The target was the DUF6908 domain-containing protein.

Target sequence: MANIYSRIYKKLEGLGVMDVTESVHLKSQGFMDLVIERLQENHYSLTHYFEQNGDLCPDPDMTIKIVPEMKIAEALTYQDQFCYRVVYPDLEHVNIKAKKELNAFLDQWLSNLKEQGFTWYKVPR

Starting minibinder: SYYEDKRKTEEAAEMVRRAANDPGTTNIQIYALSDRILEVFKGAKDQDLKDTLVELYVIALNLIQ

Predicted complex (target, then binder):
């Protein structure tokens, strides 16, 4: 896997993201909870959140598009309590800086999640 | 057939090359090209052709500006 989009897909697959039909809430000791949600066909969100004054605050929330036939994935949006970033604001435009930075961030974040023990899918014996 | 799939793959490669070299290519045209590449991929059975089609799709993704 030489390209970043194939690398992201493989990491998503290793976490069991594609097996989520609605949502799952994952816990790992010492880390914020992780929520994986299927938004629509081939679209998912990954959210770390914390509670502040009774409100859930994302830190962060990312949405992701996959192309399962080709086993590739890419970041679409990023949100935390300070900012919101979109890679494709419309059909004619792309935020090139966001595209580069958010895919790089997603790629690293997925590695961190794996190291932190976030997986709901277990390999059959 | 393999030869039909190979012809479609070579045609897709030429379209990607033209898009990469033509500053007038719009993002909407690149999305249409990406959809066509995926369509050819779904019909292809040969793994080398499928690998080529993935490479073409990624190139097209990176042409969107």
């Amino acid at each position: 896997m030489a390209n970043i989009y194939s690398r992201i897909y493989k990491k998503l697959e290793g976490l069991g993201v594609m097996d989520v039909t609605e949502s799952v809430h994952l816990k790992s000791q010492g880390f914020m909870d992780l929520v994986i949600e299927r938004l629509q066909e081939n679209h998912y969100s990954l959210t770390h959140y914390f509670e502040q004054n009774g409100d859930l605050c994302p830190d962060p929330d990312m949405t992701i598009k996959i192309v399962p036939e080709m086993k590739i994935a890419e970041a679409l949006t990023y949100q935390d309590q300070f900012c919101y970033r979109v890679v494709y604001p419309d059909l004619e435009h792309v935020n090139i800086k966001a595209k580069k930075e958010l895919n790089a961030f997603l790629d690293q974040w997925l590695s961190n999640l794996k190291e932190q023990g976030f997986t709901w899918y277990k390999v059959p014996r | 057939s393999y030869y039909e799939d190979k012809r479609k793959t070579e045609e897709a490669a030429e379209m990607v090359r033209r898009a990469a070299n033509d500053p007038g290519t719009t993002n909407i045209q690149i999305y249409a090209l990406s959809d066509r590449i995926l369509e050819v991929f779904k019909g292809a059975k040969d793994q080398d052709l499928k690998d080529t089609l993935v490479e073409l799709y990624v190139i097209a993704l990176n042409l969107i500006q």

All structures and binding changes here were computed rather than measured, with a prediction model scoring each variant's interface.

## N27R and I28Y

The first variant combined N27R and I28Y in the binder's second helix, and it ranked lower than the starting design, which remained the reference. Asn27 had hydrogen-bonded to the backbone of target Glu92. Arg27 spread across that loop, touching Tyr88, Leu91, Glu92 and Val94 and bonding to the backbones of Asp90 and His93. However, Tyr28 only grazed target Leu91 where Ile28 had rested on Glu92, and binder Gln65 lost target Ile96. Those losses may have outweighed the arginine's reach.

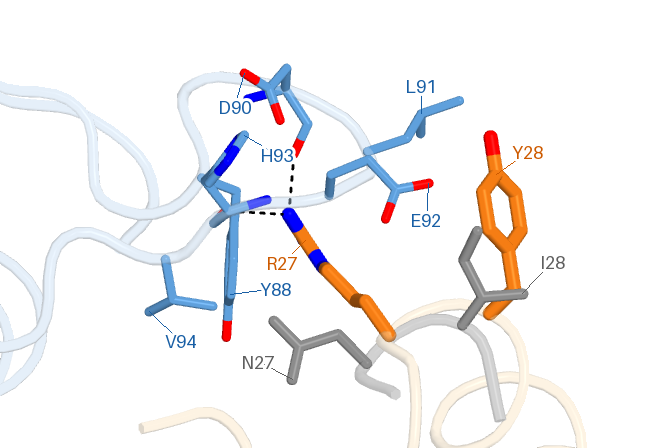
N27R and I28Y by target Tyr88 and Asp90 through Val94, with old side chains gray, new ones orange and target residues blue. In every panel, a dashed line is a polar contact in that particular model; only those that persist from model to model count as bonds in the text.

## N62D

Predicted affinity increased with N62D, near the end of the third helix. Asp62 kept the asparagine's hydrogen bond to target Tyr5 and also packed against that residue. A carboxylate is a good acceptor for a tyrosine hydroxyl, which may explain the gain. This variant became the reference.

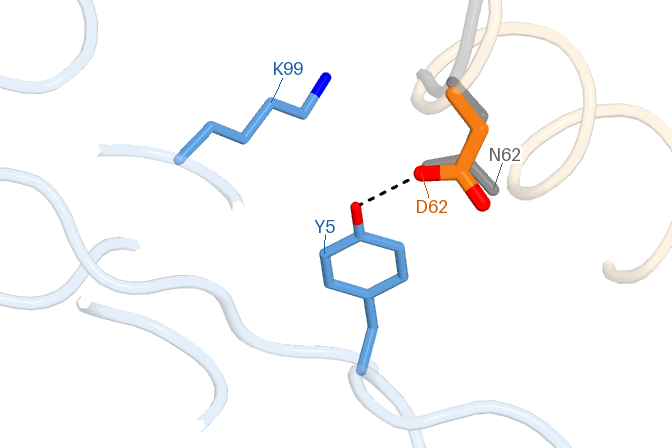
N62D with target Tyr5 and Lys99.

## L38Y and V54A

Together, L38Y and V54A scored far below the reference. Leu38 in the second helix had contacted target Val67 and Met70, while Val54 in the third also met Met70. The variant could not be placed reliably on the target, so its contacts were unknown. Enlarging one side chain and trimming the other plausibly spoiled the fit around the methionine.

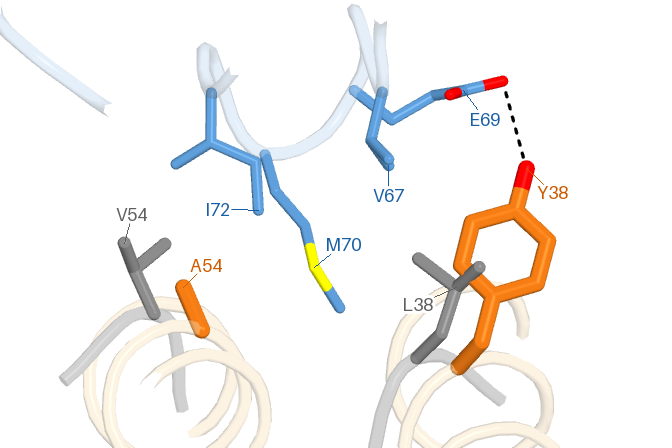
L38Y and V54A near target Val67, Glu69, Met70 and Ile72.

## L38M and F41L

The second-helix pair L38M and F41L came out behind in the prediction. Met38 touched target Glu69 and Met70 but not Val67, which binder Tyr57 also lost. Leu41 kept the phenylalanine's partners, Glu69 and Met70. Poorer coverage of Val67 or the missing aromatic ring could have been responsible.

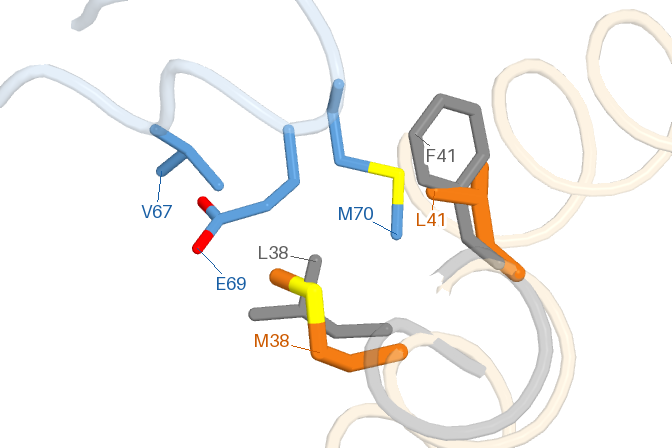
L38M and F41L with target Val67, Glu69 and Met70.

## Y57H

With Y57H in the third helix, predicted affinity decreased sharply. Tyr57 had spanned target Val67, Met70 and Ile72, whereas the smaller, more polar histidine reached only Met70. It seemed a poor cover for this hydrophobic patch, and a new hydrogen bond from binder Tyr31 to the backbone of target Leu91 did not compensate.

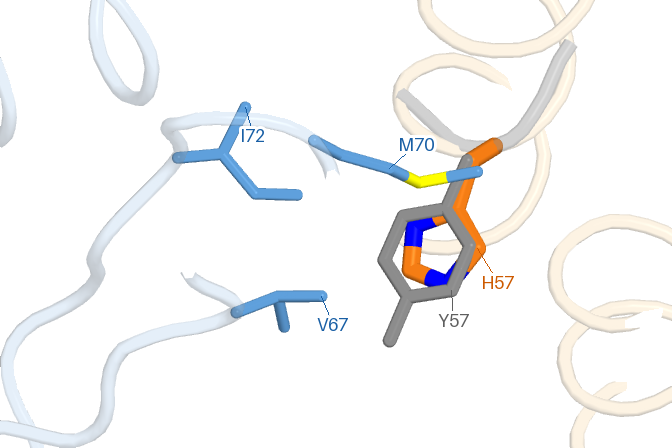
Y57H with target Val67, Met70 and Ile72.

## V58I and D62M

A variant carrying V58I and D62M, both in the third helix, was far inferior by the score. Val58 had sat against target Asn3 and Tyr5, but Ile58 only brushed those two, Ser6 and Ile72. Met62 gave up the hydrogen bond and packing with target Tyr5 and just skimmed Lys99. Both swaps loosened the contact with Tyr5, a likely cause that could not be pinned on either alone.

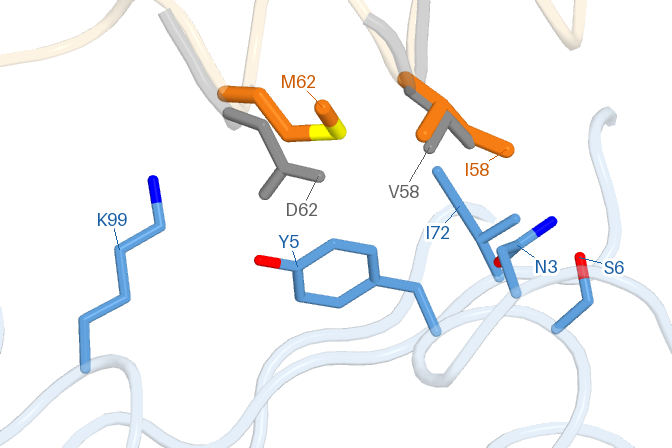
V58I and D62M near target Asn3, Tyr5, Ser6, Ile72 and Lys99.

## Y31R

Y31R, in the second helix, ranked higher than the reference. Tyr31 had been making only glancing contact with target Tyr88 and Leu91. Arg31 lay against Leu91 and hydrogen-bonded to its backbone, while binder Asn27 gained packing on target Glu92 and Leu38 on Glu69. A long, flexible donor apparently suited this loop better than a rigid ring. The new reference carried N62D and Y31R.

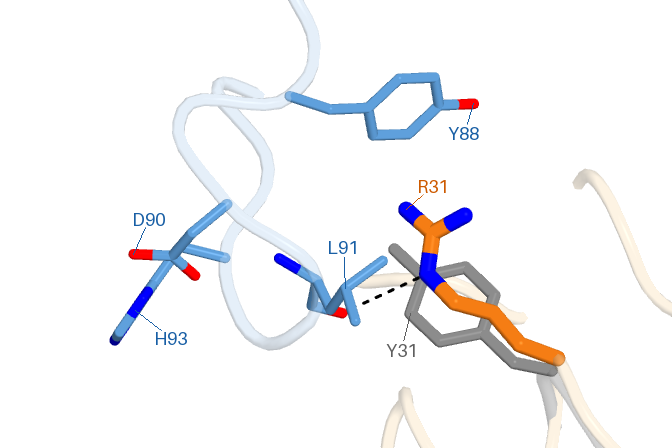
Y31R with target Tyr88, Asp90, Leu91 and His93.

## N27M and R31K

Swapping in N27M and R31K lowered predicted affinity. Met27 traded the asparagine's hydrogen bond to target Glu92 for packing along Tyr88, Leu91, Glu92 and His93. Lys31 kept the positive charge but, unlike arginine, held no lasting contact with the target. Charge alone was apparently not enough to engage Leu91, though either swap could have contributed to the drop.

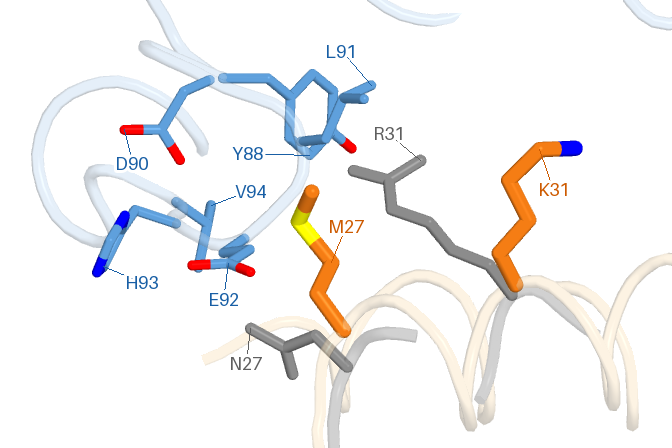
N27M and R31K beside target Tyr88 and Asp90 through Val94.

## I37T

The I37T variant ranked about level with the reference and was not kept. Isoleucine and threonine at this second-helix position both only skimmed target Met70, which probably explained the tolerance for a polar group. Binder Leu38 lost its contact with target Glu69 at no evident cost.

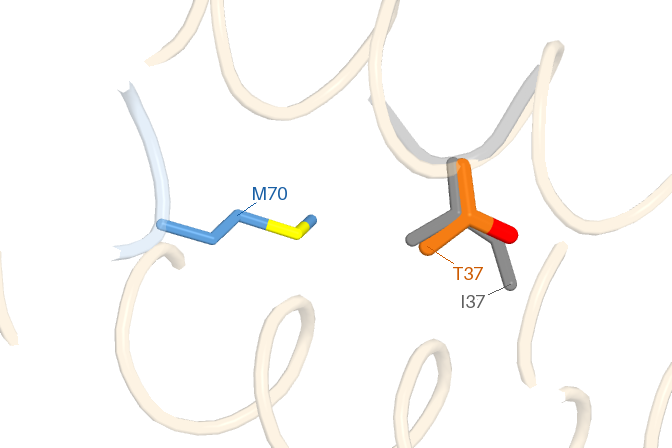
I37T with target Met70.

## I37V and F41L

I37V paired with F41L scored below the reference. Val37 stayed at the fringe of target Met70, and Leu41 touched Glu69 and Met70 as Phe41 had, so the contacts offered no explanation. Since position 37 had tolerated threonine and both F41L variants had fallen behind, losing the broad phenyl ring was the likelier cause, though F41L was never tested alone.

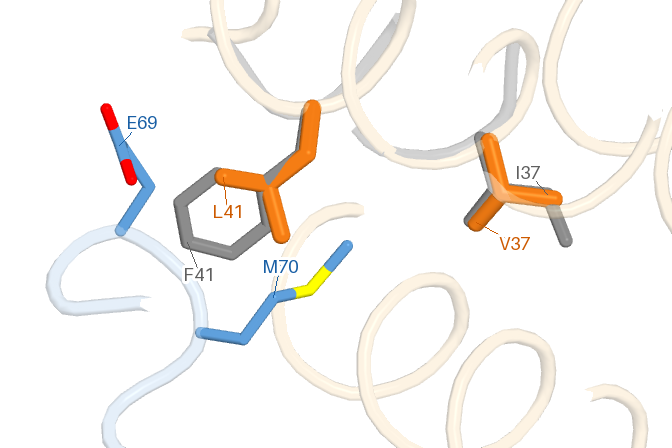
I37V and F41L with target Glu69 and Met70.

## Y57H with Arg31 in place

Tried on the reference containing Arg31, Y57H came out behind in the prediction. His57 retained target Met70 and Ile72 but lost the tyrosine's contact with Val67. The penalty was milder than before, perhaps because more of the patch stayed covered.

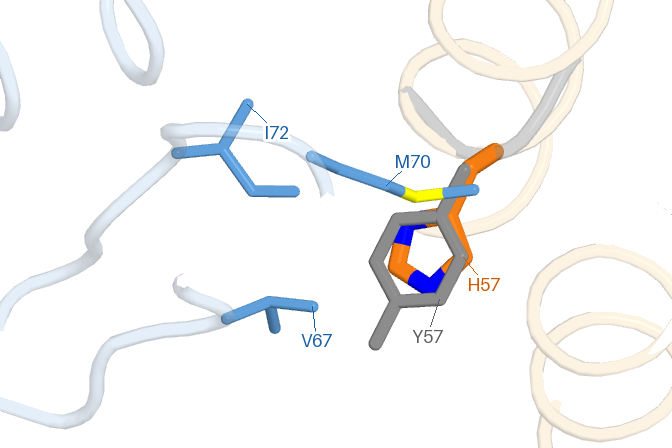
Y57H beside target Val67, Met70 and Ile72.

## Y3N

Y3N left predicted affinity essentially unchanged, and the reference stood. Neither tyrosine nor asparagine at this position in the binder's first helix made a persistent contact with the target.

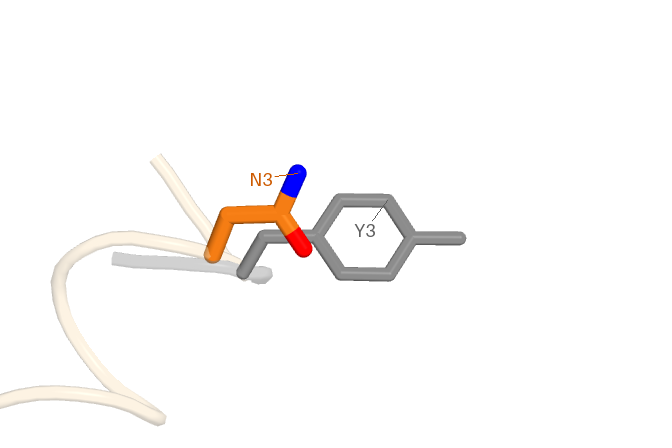
Y3N, with no target residue close enough to be drawn.

## Y57M

Y57M scored about the same as the reference and was not adopted. Met57 touched only target Met70, giving up Val67 and Ile72. Lost contacts alone therefore could not explain the histidine results. The patch may simply have accepted a nonpolar side chain more readily than a polar ring.

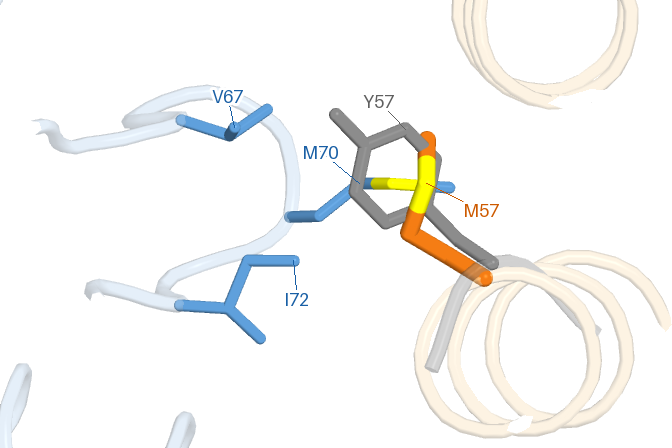
Y57M with target Val67, Met70 and Ile72.

## V58R

The V58R variant ranked far lower than the reference. Arg58 kept the valine's contact with target Asn3 and hydrogen-bonded to Ser6, but both it and binder Asp62 stopped packing on Tyr5. New backbone hydrogen bonds from binder Asn27 and Ile28 to target Glu92 did not make up for this. A long, charged side chain seemed to disrupt the close fit around Tyr5.

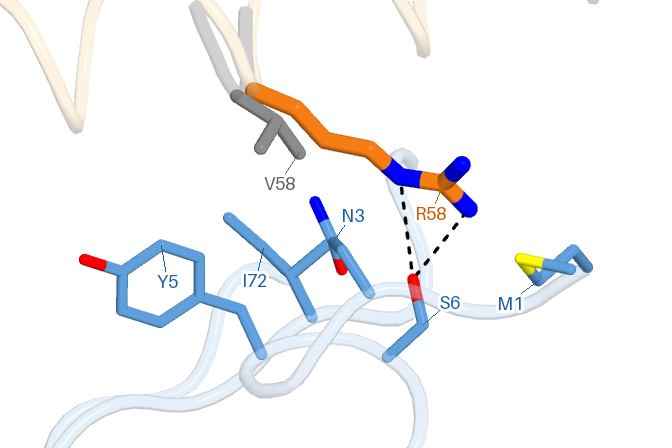
V58R near target Met1, Asn3, Tyr5, Ser6 and Ile72.

## S34M and Y57H

Combining S34M in the second helix with Y57H proved superior by the score. Like the serine before it, Met34 had no stable target contact, and His57 kept only Met70 of the tyrosine's three partners. Elsewhere, the backbones of binder Asn27 and Ile28 gained hydrogen bonds to target Glu92.

Y57H alone had scored below this same reference, so Met34 made the difference in this pairing. It may have altered packing between the binder's helices, but the contacts did not show how, and S34M was never tested alone. Both swaps joined the reference.

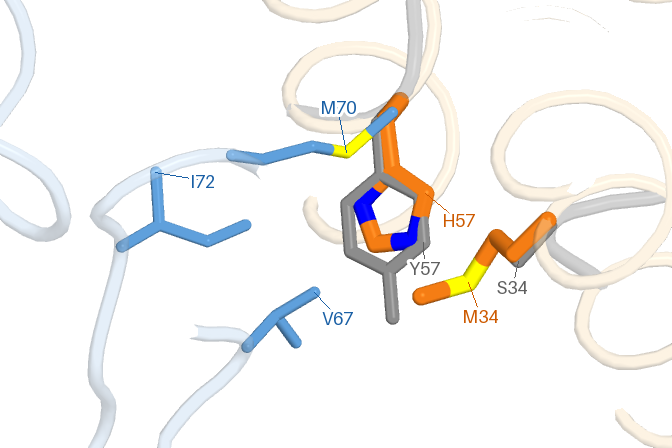
S34M and Y57H near target Val67, Met70 and Ile72.

## K42R

With K42R in the second helix, the prediction came out about even, so Lys42 stayed. Arginine reproduced both the lysine's packing and its salt bridge with target Glu69, suggesting that either positive side chain could serve.

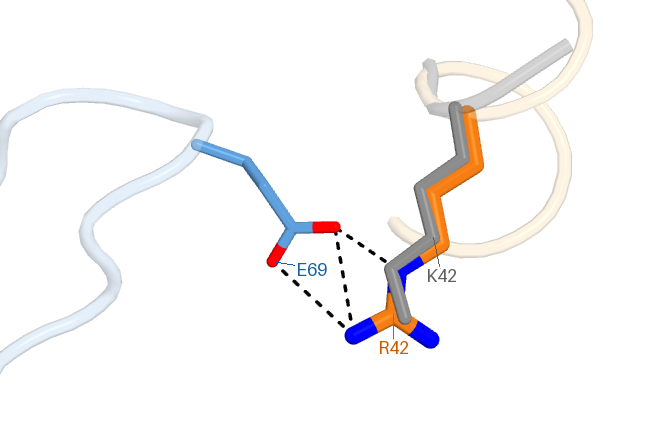
K42R with target Glu69.

## D62P

Predicted affinity decreased steeply with D62P, and the reference was retained. Asp62 had packed against and hydrogen-bonded to target Tyr5, while the proline variant gave no trustworthy binding arrangement. Proline cannot form that side-chain bond and may also have distorted the end of the third helix.

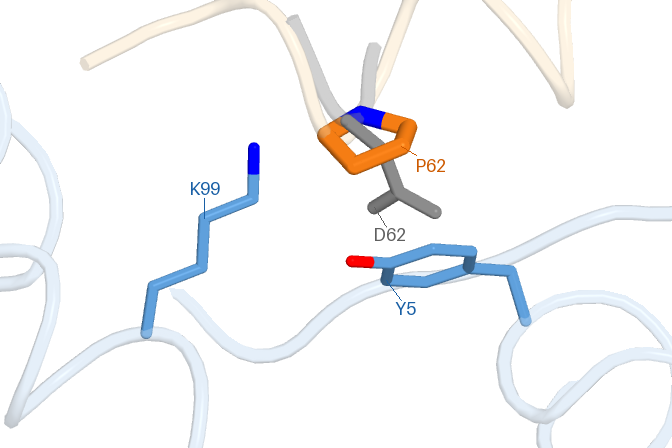
D62P near target Tyr5 and Lys99.

## N27M

On its own, N27M ranked alongside the reference and was not carried forward. Met27 replaced the asparagine's hydrogen bonds to target Glu92 with packing on Tyr88, Leu91, Glu92 and His93. Binder Ile28 lost its Leu91 contact and its bond to Glu92, while Arg31 lost its bond to Leu91 and came near the like-charged target Lys65. Broader packing apparently offset these losses. This also pointed to R31K as the costlier half of the earlier pair, although the background differed.

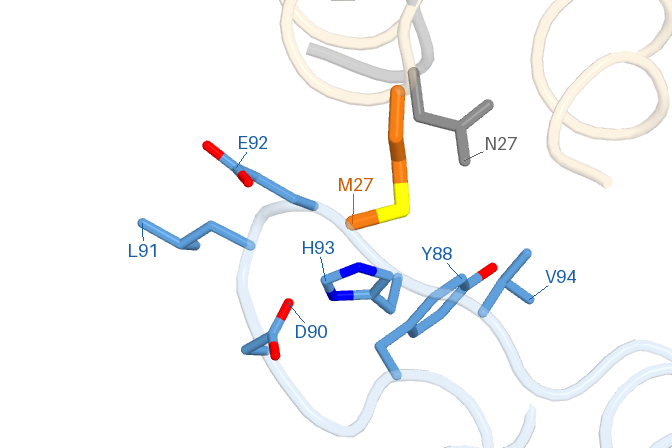
N27M beside target Tyr88 and Asp90 through Val94.

## The final design and the target's preferences

The best design carried Y31R, S34M, Y57H and N62D. It ranked far higher than the start, with a confidently predicted interface.

Final sequence: SYYEDKRKTEEAAEMVRRAANDPGTTNIQIRALMDRILEVFKGAKDQDLKDTLVELHVIALDLIQ

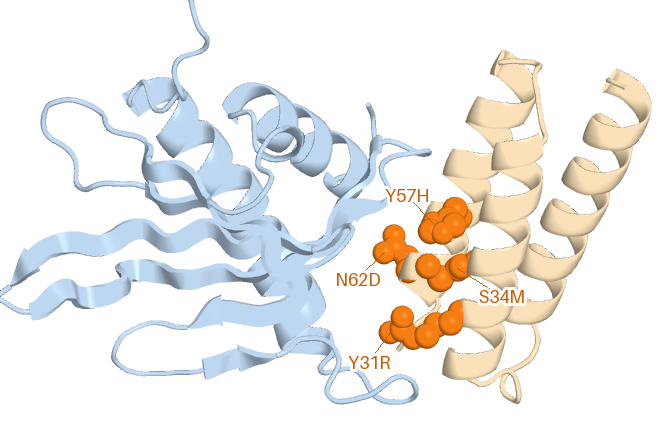
The final complex, with the target pale blue, the binder pale orange and side chains that differ from the start as orange spheres.

Around target Tyr5, the predictions favored a compact valine at binder position 58 and a short hydrogen-bond acceptor at 62, with aspartate ahead of asparagine. Arg58, Pro62 and the Ile58/Met62 pair were all strongly disfavored. Binder Leu61, Ile64 and Gln65 extended the interface over target Glu74, Val94, Ile96 and Lys99, but were never varied.

Around target Met70, the predictions favored keeping hydrophobic Leu38, Phe41 and Val54, although these were changed only in paired swaps. Lysine or arginine at 42 supplied a positive partner for target Glu69. Position 57 accepted tyrosine or methionine, while histidine came out ahead only together with Met34.

At the target's Leu91–Glu92 loop, the predictions favored arginine at binder position 31 over tyrosine and probably lysine. Position 27 could offer either asparagine's hydrogen bonds or methionine's packing, whereas the bulky Arg27/Tyr28 pair was one to avoid.